Reshaping a nanobody against a cupin domain

The target is a cupin type-2 domain-containing protein from Alphaproteobacteria: MHVTRFADAKPYDARRHHAMVGLQLQGGAESATEAFTCGLSHFLPGGGAEMSASAAEKLYIVVSGEVTVLTEAGTVTLGPLDSCHLAPGEARAIENRSNAVASMLVVLSKTRG

The starting binder is a nanobody of 118 residues: EVQLVESGGRLVRTGGSLRLSCAASGSKFIPLIRGWFRQAPGKEREVVALIYSDGGRRWHADFVKGRFTISRDNAKNTVYLQMNSLKPEDTAVYYCAAFYVGVRRLYWGQGTQVTVSS

Folding the sequences together gives this model.
């Protein structure tokens, strides 16, 4: 068992993101996870991620505020405790269109399909 | 209580340069992100440039890349925005912002007016 206290969570860099800070909760340098990593992303107003794809399977779970997710299948705005799944290779963009900070858990697979 | 005070906004001509400053006080916590937003009349506030406390990483919006540079002086608890090659489209109120992770709160200054004349 590995415990990460929120007060000790370390920031990480995310390419193609703007006005966002991610905190590593599990995986990466924090813990030796096998299947996935988990981070907490804080998106400032107007923050987000560029449209892009990766091999990772993803789960997004909003903790507070609102996050808008754009894919070829459509656009959805998620509020607290809403979640979505993104398939490996599915392109998406992320936007915080609100005037408040939005916080979202991001679970990424470590295994390529 | 965190307070952010901007200074340096003024009238400048197209092609001119200007440096904005933002001094922070009132918290023992280290902000994770500091930076600049702007709001033109009738438009939404938009992010211009950010500097992260972690290693001093910088981010600039595409519409200011190559023209604006964010920097900091940690001894003075101050962040700067160097604005070069100014255009009339850069006319806005510029706001300093700081995000503190421990309290999950984004703080704002009161703004400084930048006006770029033709």
């Amino acid at each position: 068992m590995h415990v990460t206290r929120f007060a000790d969570a370390k920031p990480y860099d995310a390419r193609r993101h703007h006005a966002m800070v991610g905190l590593q909760l599990q995986g990466g340098a924090e813990s030796a996870t096998e299947a996935f990593t988990c981070g907490l992303s804080h998106f400032l107003p107007g923050g987000g991620a560029e449209m892009s794809a990766s091999a990772a399977e993803k789960l997004y779970i909003v903790v507070s505020g609102e996050v808008t997710v754009l894919t070829e299948a459509g656009t959805v705005t998620l509020g607290p405790l809403d979640s979505c799944h993104l398939a490996p290779g599915e392109a998406r963009a992320i936007e915080n269109r609100s005037n408040a900070v939005a916080s979202m858990l991001v679970v990424l697979s470590k295994t390529r399909g | 209580e965190v307070q952010l005070v901007e200074s340096g906004g003024r009238l400048v001509r197209t092609g001119g340069s200007l440096r904005l400053s933002c001094a922070a006080s009132g918290s023992k916590f280290i902000p994770l992100i500091r930076g600049w937003f702007r709001q033109a009349p009738g438009k939404e506030r938009e992010v211009v440039a950010l500097i992260y406390s972690d290693g001093g990483r910088r981010w600039h919006a595409d519409f200011v890349k190559g023209r604006f540079t964010i920097s900091r002086d940690n001894a003075k608890n101050t962040v700067y925005l160097q604005m070069n090659s100014l255009k009339p489209e850069d006319t806005a109120v510029y706001y300093c912002a700081a995000f503190y992770v421990g309290v999950r709160r984004l703080y704002w200054g009161q703004g400084t007016q930048v006006t770029v004349s033709s």

The site spans target strands carrying Val21, Leu23 and His42, and loops carrying Pro11, Asp13, Ala19, Leu44 and Pro45. The nanobody meets this largely nonpolar surface with its three binding loops, CDR1, CDR2 and CDR3. Numbering runs sequentially along each chain, not by an antibody scheme. All structures and binding effects here are computed, not measured.

What does Gly102→Tyr + Arg104→Ser do in the binder's CDR3?

Prediction: computed binding goes up sharply, and this variant becomes the current lead. Glycine has no stable contact, whereas Tyr102 lies against target Phe6, Ala7 and Leu23 and hydrogen-bonds to the Ala9 backbone. Ser104 gives up arginine's hydrogen bonds to target Ser64 and Ser103 and only grazes Phe6 and His42. Either replacement could be responsible.

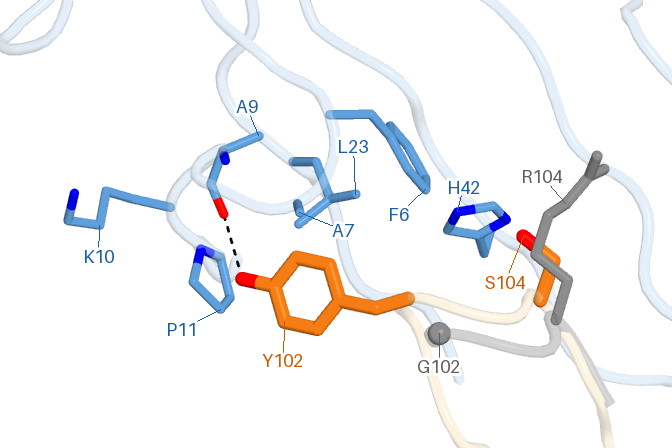
Gly102→Tyr + Arg104→Ser near target Phe6, Leu23 and His42, with old side chains gray, new ones orange and target residues blue. Here and below, any dashes link polar atoms that lie close in one sampled model; only those that persist from model to model count as bonds in the text.

How does Trp59→Asn fare in CDR2?

Prediction: computed binding holds about level, and the lead keeps tryptophan. Its ring rests on target His18, while asparagine finds no lasting partner, so that contact seems to contribute little.

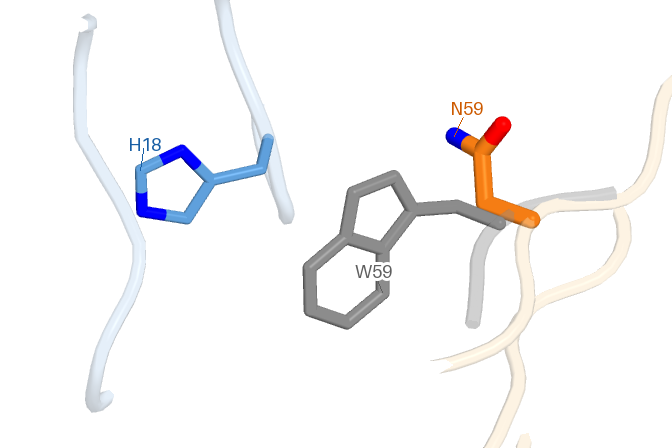
Trp59→Asn beside target His18.

What about Leu32→Tyr in CDR1?

Prediction: computed binding goes up, and the replacement is carried forward. Tyrosine covers target Pro11 and Val21 just as leucine does, and the binder's Val101 now also reaches Val21. The benefit may come from a snugger fit nearby.

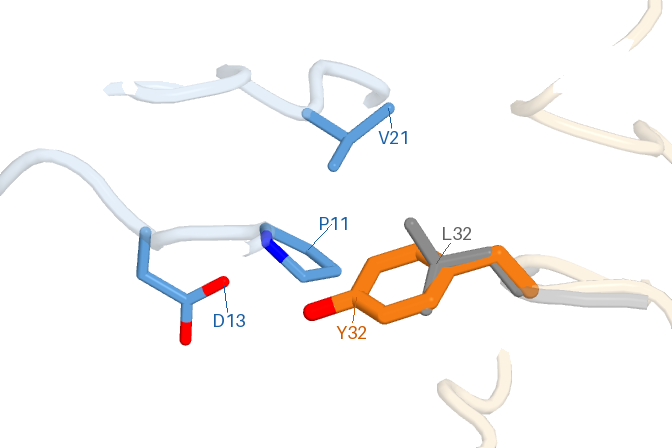
Leu32→Tyr with target Pro11, Asp13 and Val21.

What follows from Tyr102→Phe + Leu106→Glu in CDR3?

Prediction: computed binding goes down steeply, and the lead stands. The variant cannot be placed reliably on the target. Phenylalanine lacks the hydroxyl to bond with target Ala9, and glutamate puts a charge where leucine sits against the target's Leu44, Pro45 and Val101. Burying that charge is plausibly costly, but this step does not isolate it.

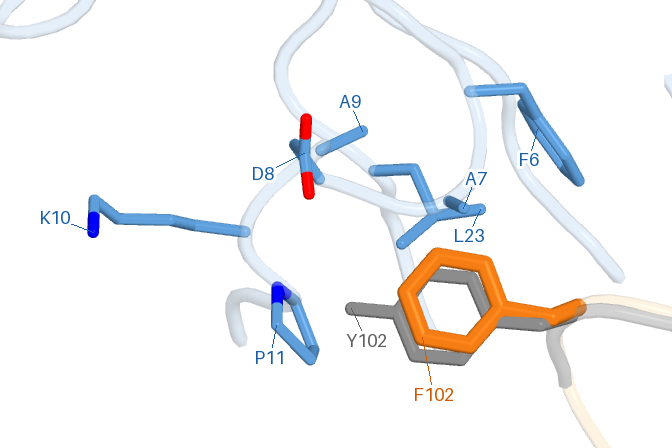
Tyr102→Phe, laid onto the earlier design's pose, near target Phe6, Ala9 and Leu23.

What happens with Ile33→Tyr in CDR1?

Prediction: computed binding falls a long way, so isoleucine stays. Tyrosine retains the contacts with target Val21 and Leu44, and adds packing and a backbone hydrogen bond at Met20. Binder Ser104 gains a bond to target His42, but binder Tyr52 loses the one it makes in the lead to the Ala19 backbone. The larger ring may crowd its neighbors.

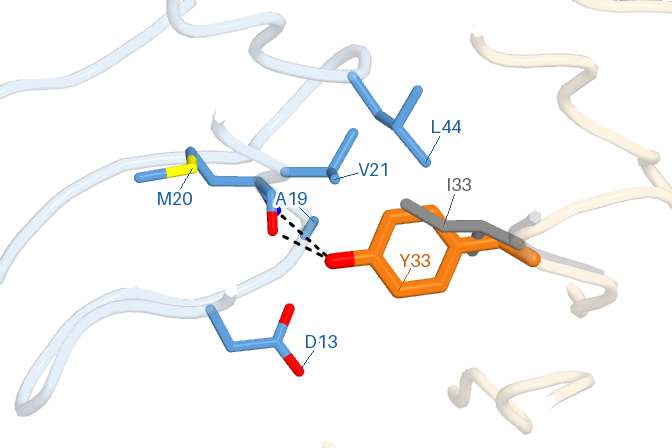
Ile33→Tyr among target Met20, Val21 and Leu44.

How does CDR3 respond to Tyr102→Phe + Leu106→Phe?

Prediction: there is a large drop in computed binding, and neither replacement is kept. No dependable bound arrangement emerges. Position 106 stays nonpolar this time, so charge cannot explain both results. The target patch around Leu44 may need leucine's shape, or the shared Phe102 may be at fault.

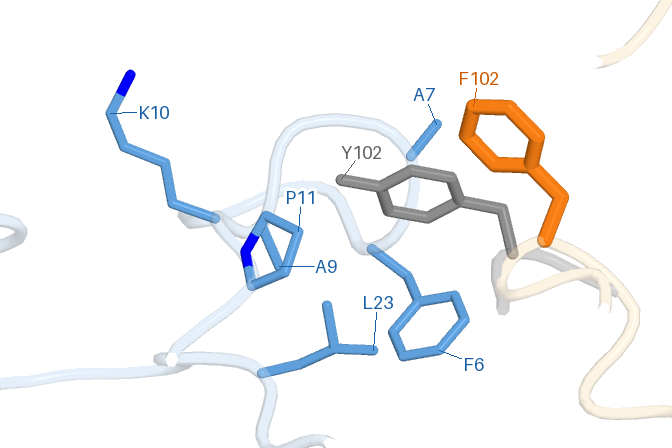
Tyr102→Phe, overlaid on the earlier design's pose, beside target Ala7, Ala9 and Leu23.

What does Tyr102→Thr do alone?

Prediction: computed binding is essentially unchanged, as is the current lead. Threonine loses the ring's contacts with target Phe6, Ala7, Ala9 and Leu23, while binder Ser104 gains a hydrogen bond to target His42. Either that bond compensates, or the tyrosine matters less than its contacts suggest.

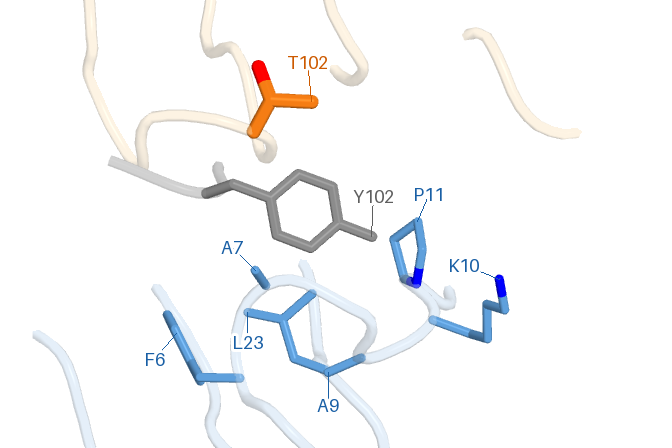
Tyr102→Thr near target Phe6, Ala7, Ala9 and Leu23.

Where does Ile33→Glu take the design?

Prediction: computed binding goes far down, and the variant is set aside. Glutamate still touches target Val21 but leaves Leu44. The nanobody shifts, and its Tyr32 comes off target Pro11 and Val21. A carboxylate, which prefers water, probably fits poorly on this greasy patch.

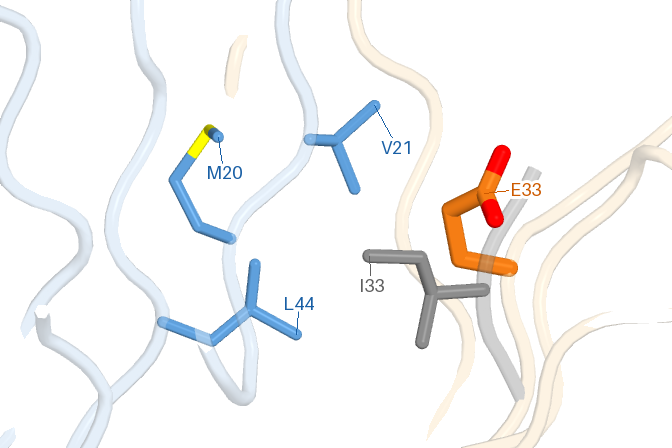
Ile33→Glu with target Met20, Val21 and Leu44.

What comes of Ile33→Thr + Arg57→Gln, across CDR1 and CDR2?

Prediction: computed binding drops heavily, leaving the lead in place. The smaller threonine reaches target Val21 but not Leu44, which binder Leu50 now touches. Glutamine trades arginine's salt bridge to target Asp13 for a hydrogen bond. Reduced nonpolar cover and lost charge pairing could both contribute.

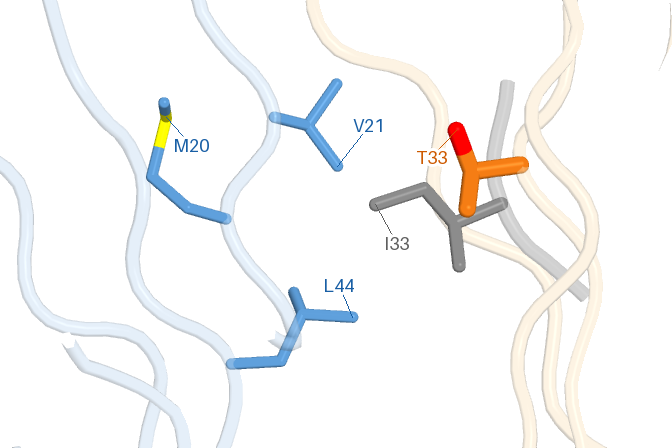
Ile33→Thr beside target Met20, Val21 and Leu44.

How does Tyr52→Glu play out in CDR2?

Prediction: computed binding goes down, and tyrosine is retained. Its hydrogen bond to the target's Ala19 backbone gives way to a negative charge close to Asp13, and the two acids likely repel. Binder Tyr102 also loses touch with target Phe6.

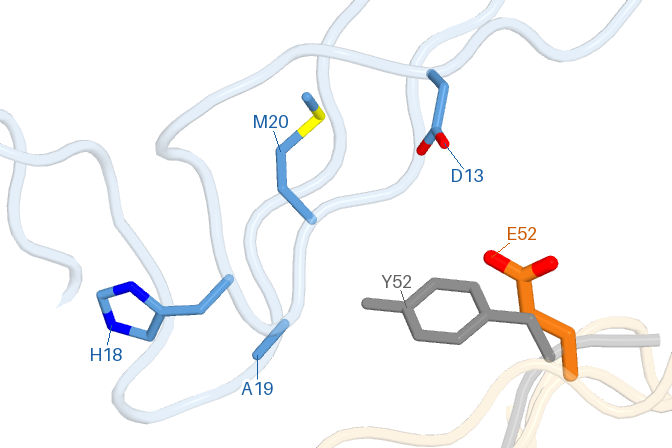
Tyr52→Glu near target Asp13 and Ala19.

And Tyr102→Ala in CDR3?

Prediction: computed binding stays about the same, so the lead does too. Alanine holds none of tyrosine's contacts, and binder Ser104 again bonds to target His42. As with threonine, the ring looks dispensable. The first step's gain may therefore owe more to removing Arg104 or the flexible glycine.

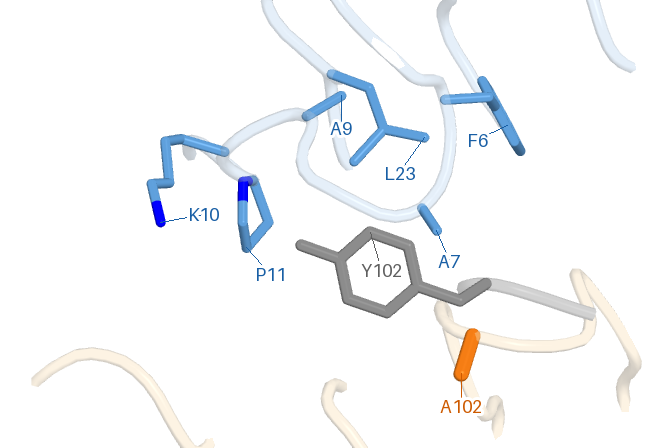
Tyr102→Ala with target Phe6, Ala7, Ala9 and Leu23.

What is the effect of Phe99→Val in CDR3?

Prediction: computed binding goes down sharply, and phenylalanine stays. Its ring spans the target's Val21, His42, Leu44 and Val101, and with valine the complex has no trustworthy structure. Valine is nonpolar too, but presumably too short to fill this space.

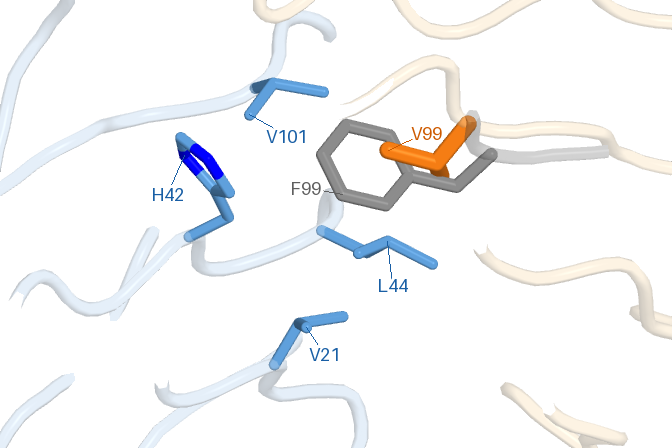
Phe99→Val among target Val21, His42, Leu44 and Val101.

What does Tyr32→Asp + Asp54→Leu bring to CDR1 and CDR2?

Prediction: computed binding goes up, making this the current lead. Asp32 only brushes target Pro11 and Val21, but Leu54 settles against target Tyr12 and Asp13, where aspartate has no regular contact. Binder Ile33 extends to target Ala19 and Met20, and binder Arg57 bonds to the His17 backbone, though Tyr102 leaves target Phe6. Swapping an acid for a nonpolar group near Asp13 is a plausible cause, but neither replacement is tested alone.

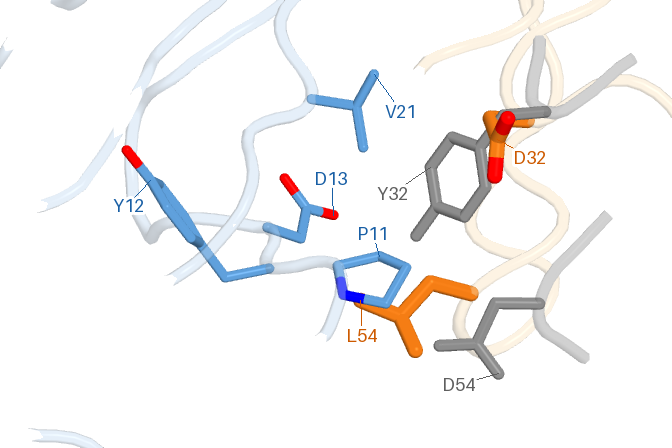
Tyr32→Asp + Asp54→Leu with target Pro11, Tyr12, Asp13 and Val21.

How does Leu50→Asn + Phe99→Leu compare?

Prediction: computed binding declines, and the pair is dropped. In CDR2, Asn50 stays on target Ala19 and adds a bond to its backbone, while binder Tyr52 loses its own. Leu99 keeps the target's His42 and Leu44 but misses its Val21 and Val101, and binder Leu54 lifts off Tyr12 and Asp13. New packing by binder Phe37, Tyr52 and Arg57 apparently cannot make up the difference.

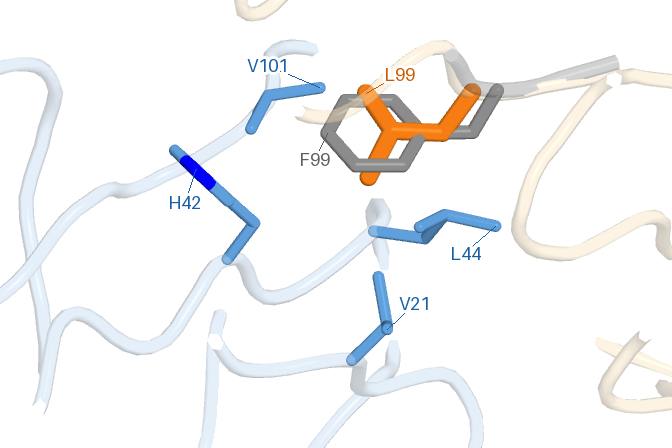
Phe99→Leu beside target Val21, His42, Leu44 and Val101.

What about Phe99→Ile + Tyr102→Leu in CDR3?

Prediction: computed binding goes down by a wide margin, and the lead is unchanged. The variant's placement is too uncertain to read contacts from. Since position 102 tolerates threonine and alanine, the likelier cause is losing the Phe99 ring against target Val21, His42 and Leu44, although Leu102 is not cleared.

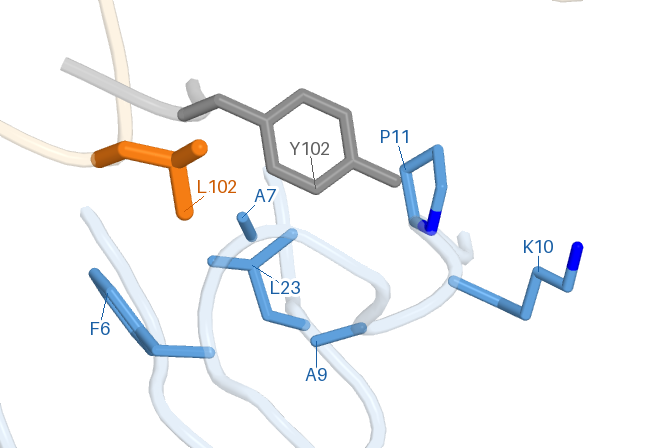
Tyr102→Leu near target Ala7, Ala9 and Leu23.

What happens when CDR2 takes Leu54→Phe + Arg57→Asn?

Prediction: a steep fall in computed binding leaves the lead as it is. Phe54 lies on target Pro11 instead of Tyr12 and Asp13. Asn57 hydrogen-bonds to Asp13, without arginine's salt bridge or its bond to His17. Binder Ile33 loses target Ala19 and Met20, and Ser104 its bond to target His42, suggesting a disturbance beyond this loop.

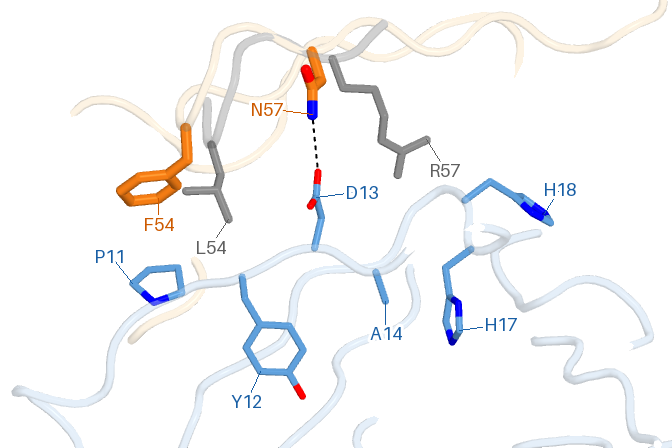
Leu54→Phe + Arg57→Asn with target Pro11, Tyr12, Asp13 and His17.

How does Leu50→Tyr + Tyr52→Leu fare in CDR2?

Prediction: computed binding goes down, and neither replacement is adopted. Tyr50 keeps target Ala19, reaches Leu44 and bonds to the Pro45 backbone. Leu52 still touches target Asp13, but its side chain cannot bond to the Ala19 backbone, and binder Ser104 loses its bond to His42. Those losses may outweigh the additions.

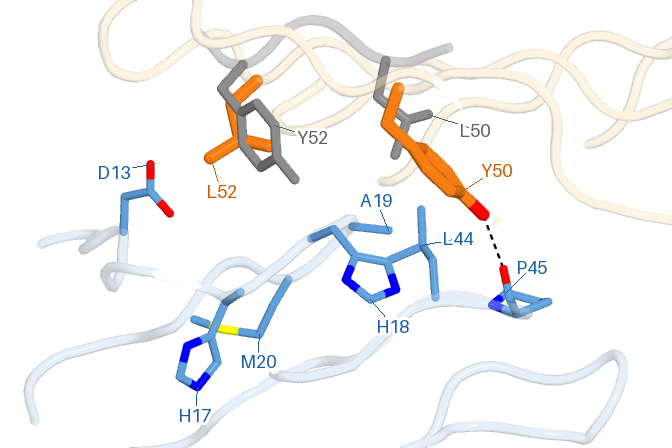
Leu50→Tyr + Tyr52→Leu among target Asp13, Ala19, Leu44 and Pro45.

The best design overall carries Leu32→Asp + Asp54→Leu + Gly102→Tyr + Arg104→Ser. Its interface is confidently modelled, and its computed binding is far above that of the start.

Its sequence is: EVQLVESGGRLVRTGGSLRLSCAASGSKFIPDIRGWFRQAPGKEREVVALIYSLGGRRWHADFVKGRFTISRDNAKNTVYLQMNSLKPEDTAVYYCAAFYVYVSRLYWGQGTQVTVSS

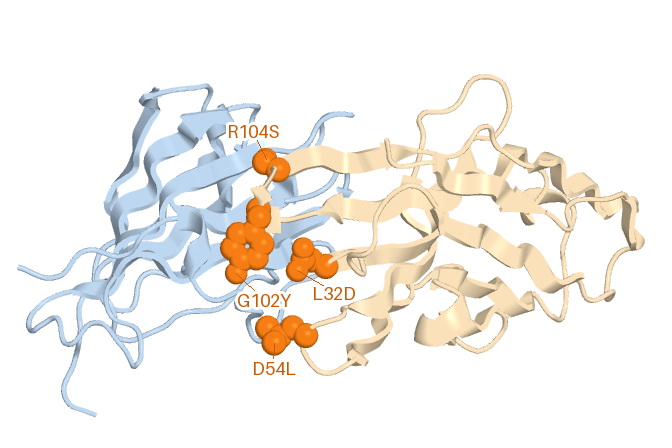
The whole final complex, with the target pale blue, the binder pale orange and side chains that differ from the start as orange spheres.

The predictions favor a binder that covers target Val21 and Leu44 with nonpolar side chains of well-matched size. That means isoleucine at binder position 33, where both a bulky ring and an acid do badly, and phenylalanine at 99, where every variant with a smaller side chain loses ground. Leucine at 106 is worth keeping, though it is only ever replaced alongside position 102.

Around target Asp13 and Ala19, they favor a CDR2 with Arg57 for the salt bridge, Tyr52 for a backbone hydrogen bond, and leucines at 50 and 54 for packing. Of these, only position 52 is tested alone. Binder positions 59 and 102 are more forgiving, and the best design has small polar residues at 32 and 104. What the predictions warn against is an acid on the nonpolar patch or beside target Asp13, a smaller side chain at binder position 99, and extra contacts bought at the cost of the hydrogen bond to target Ala19 that Tyr52 provides.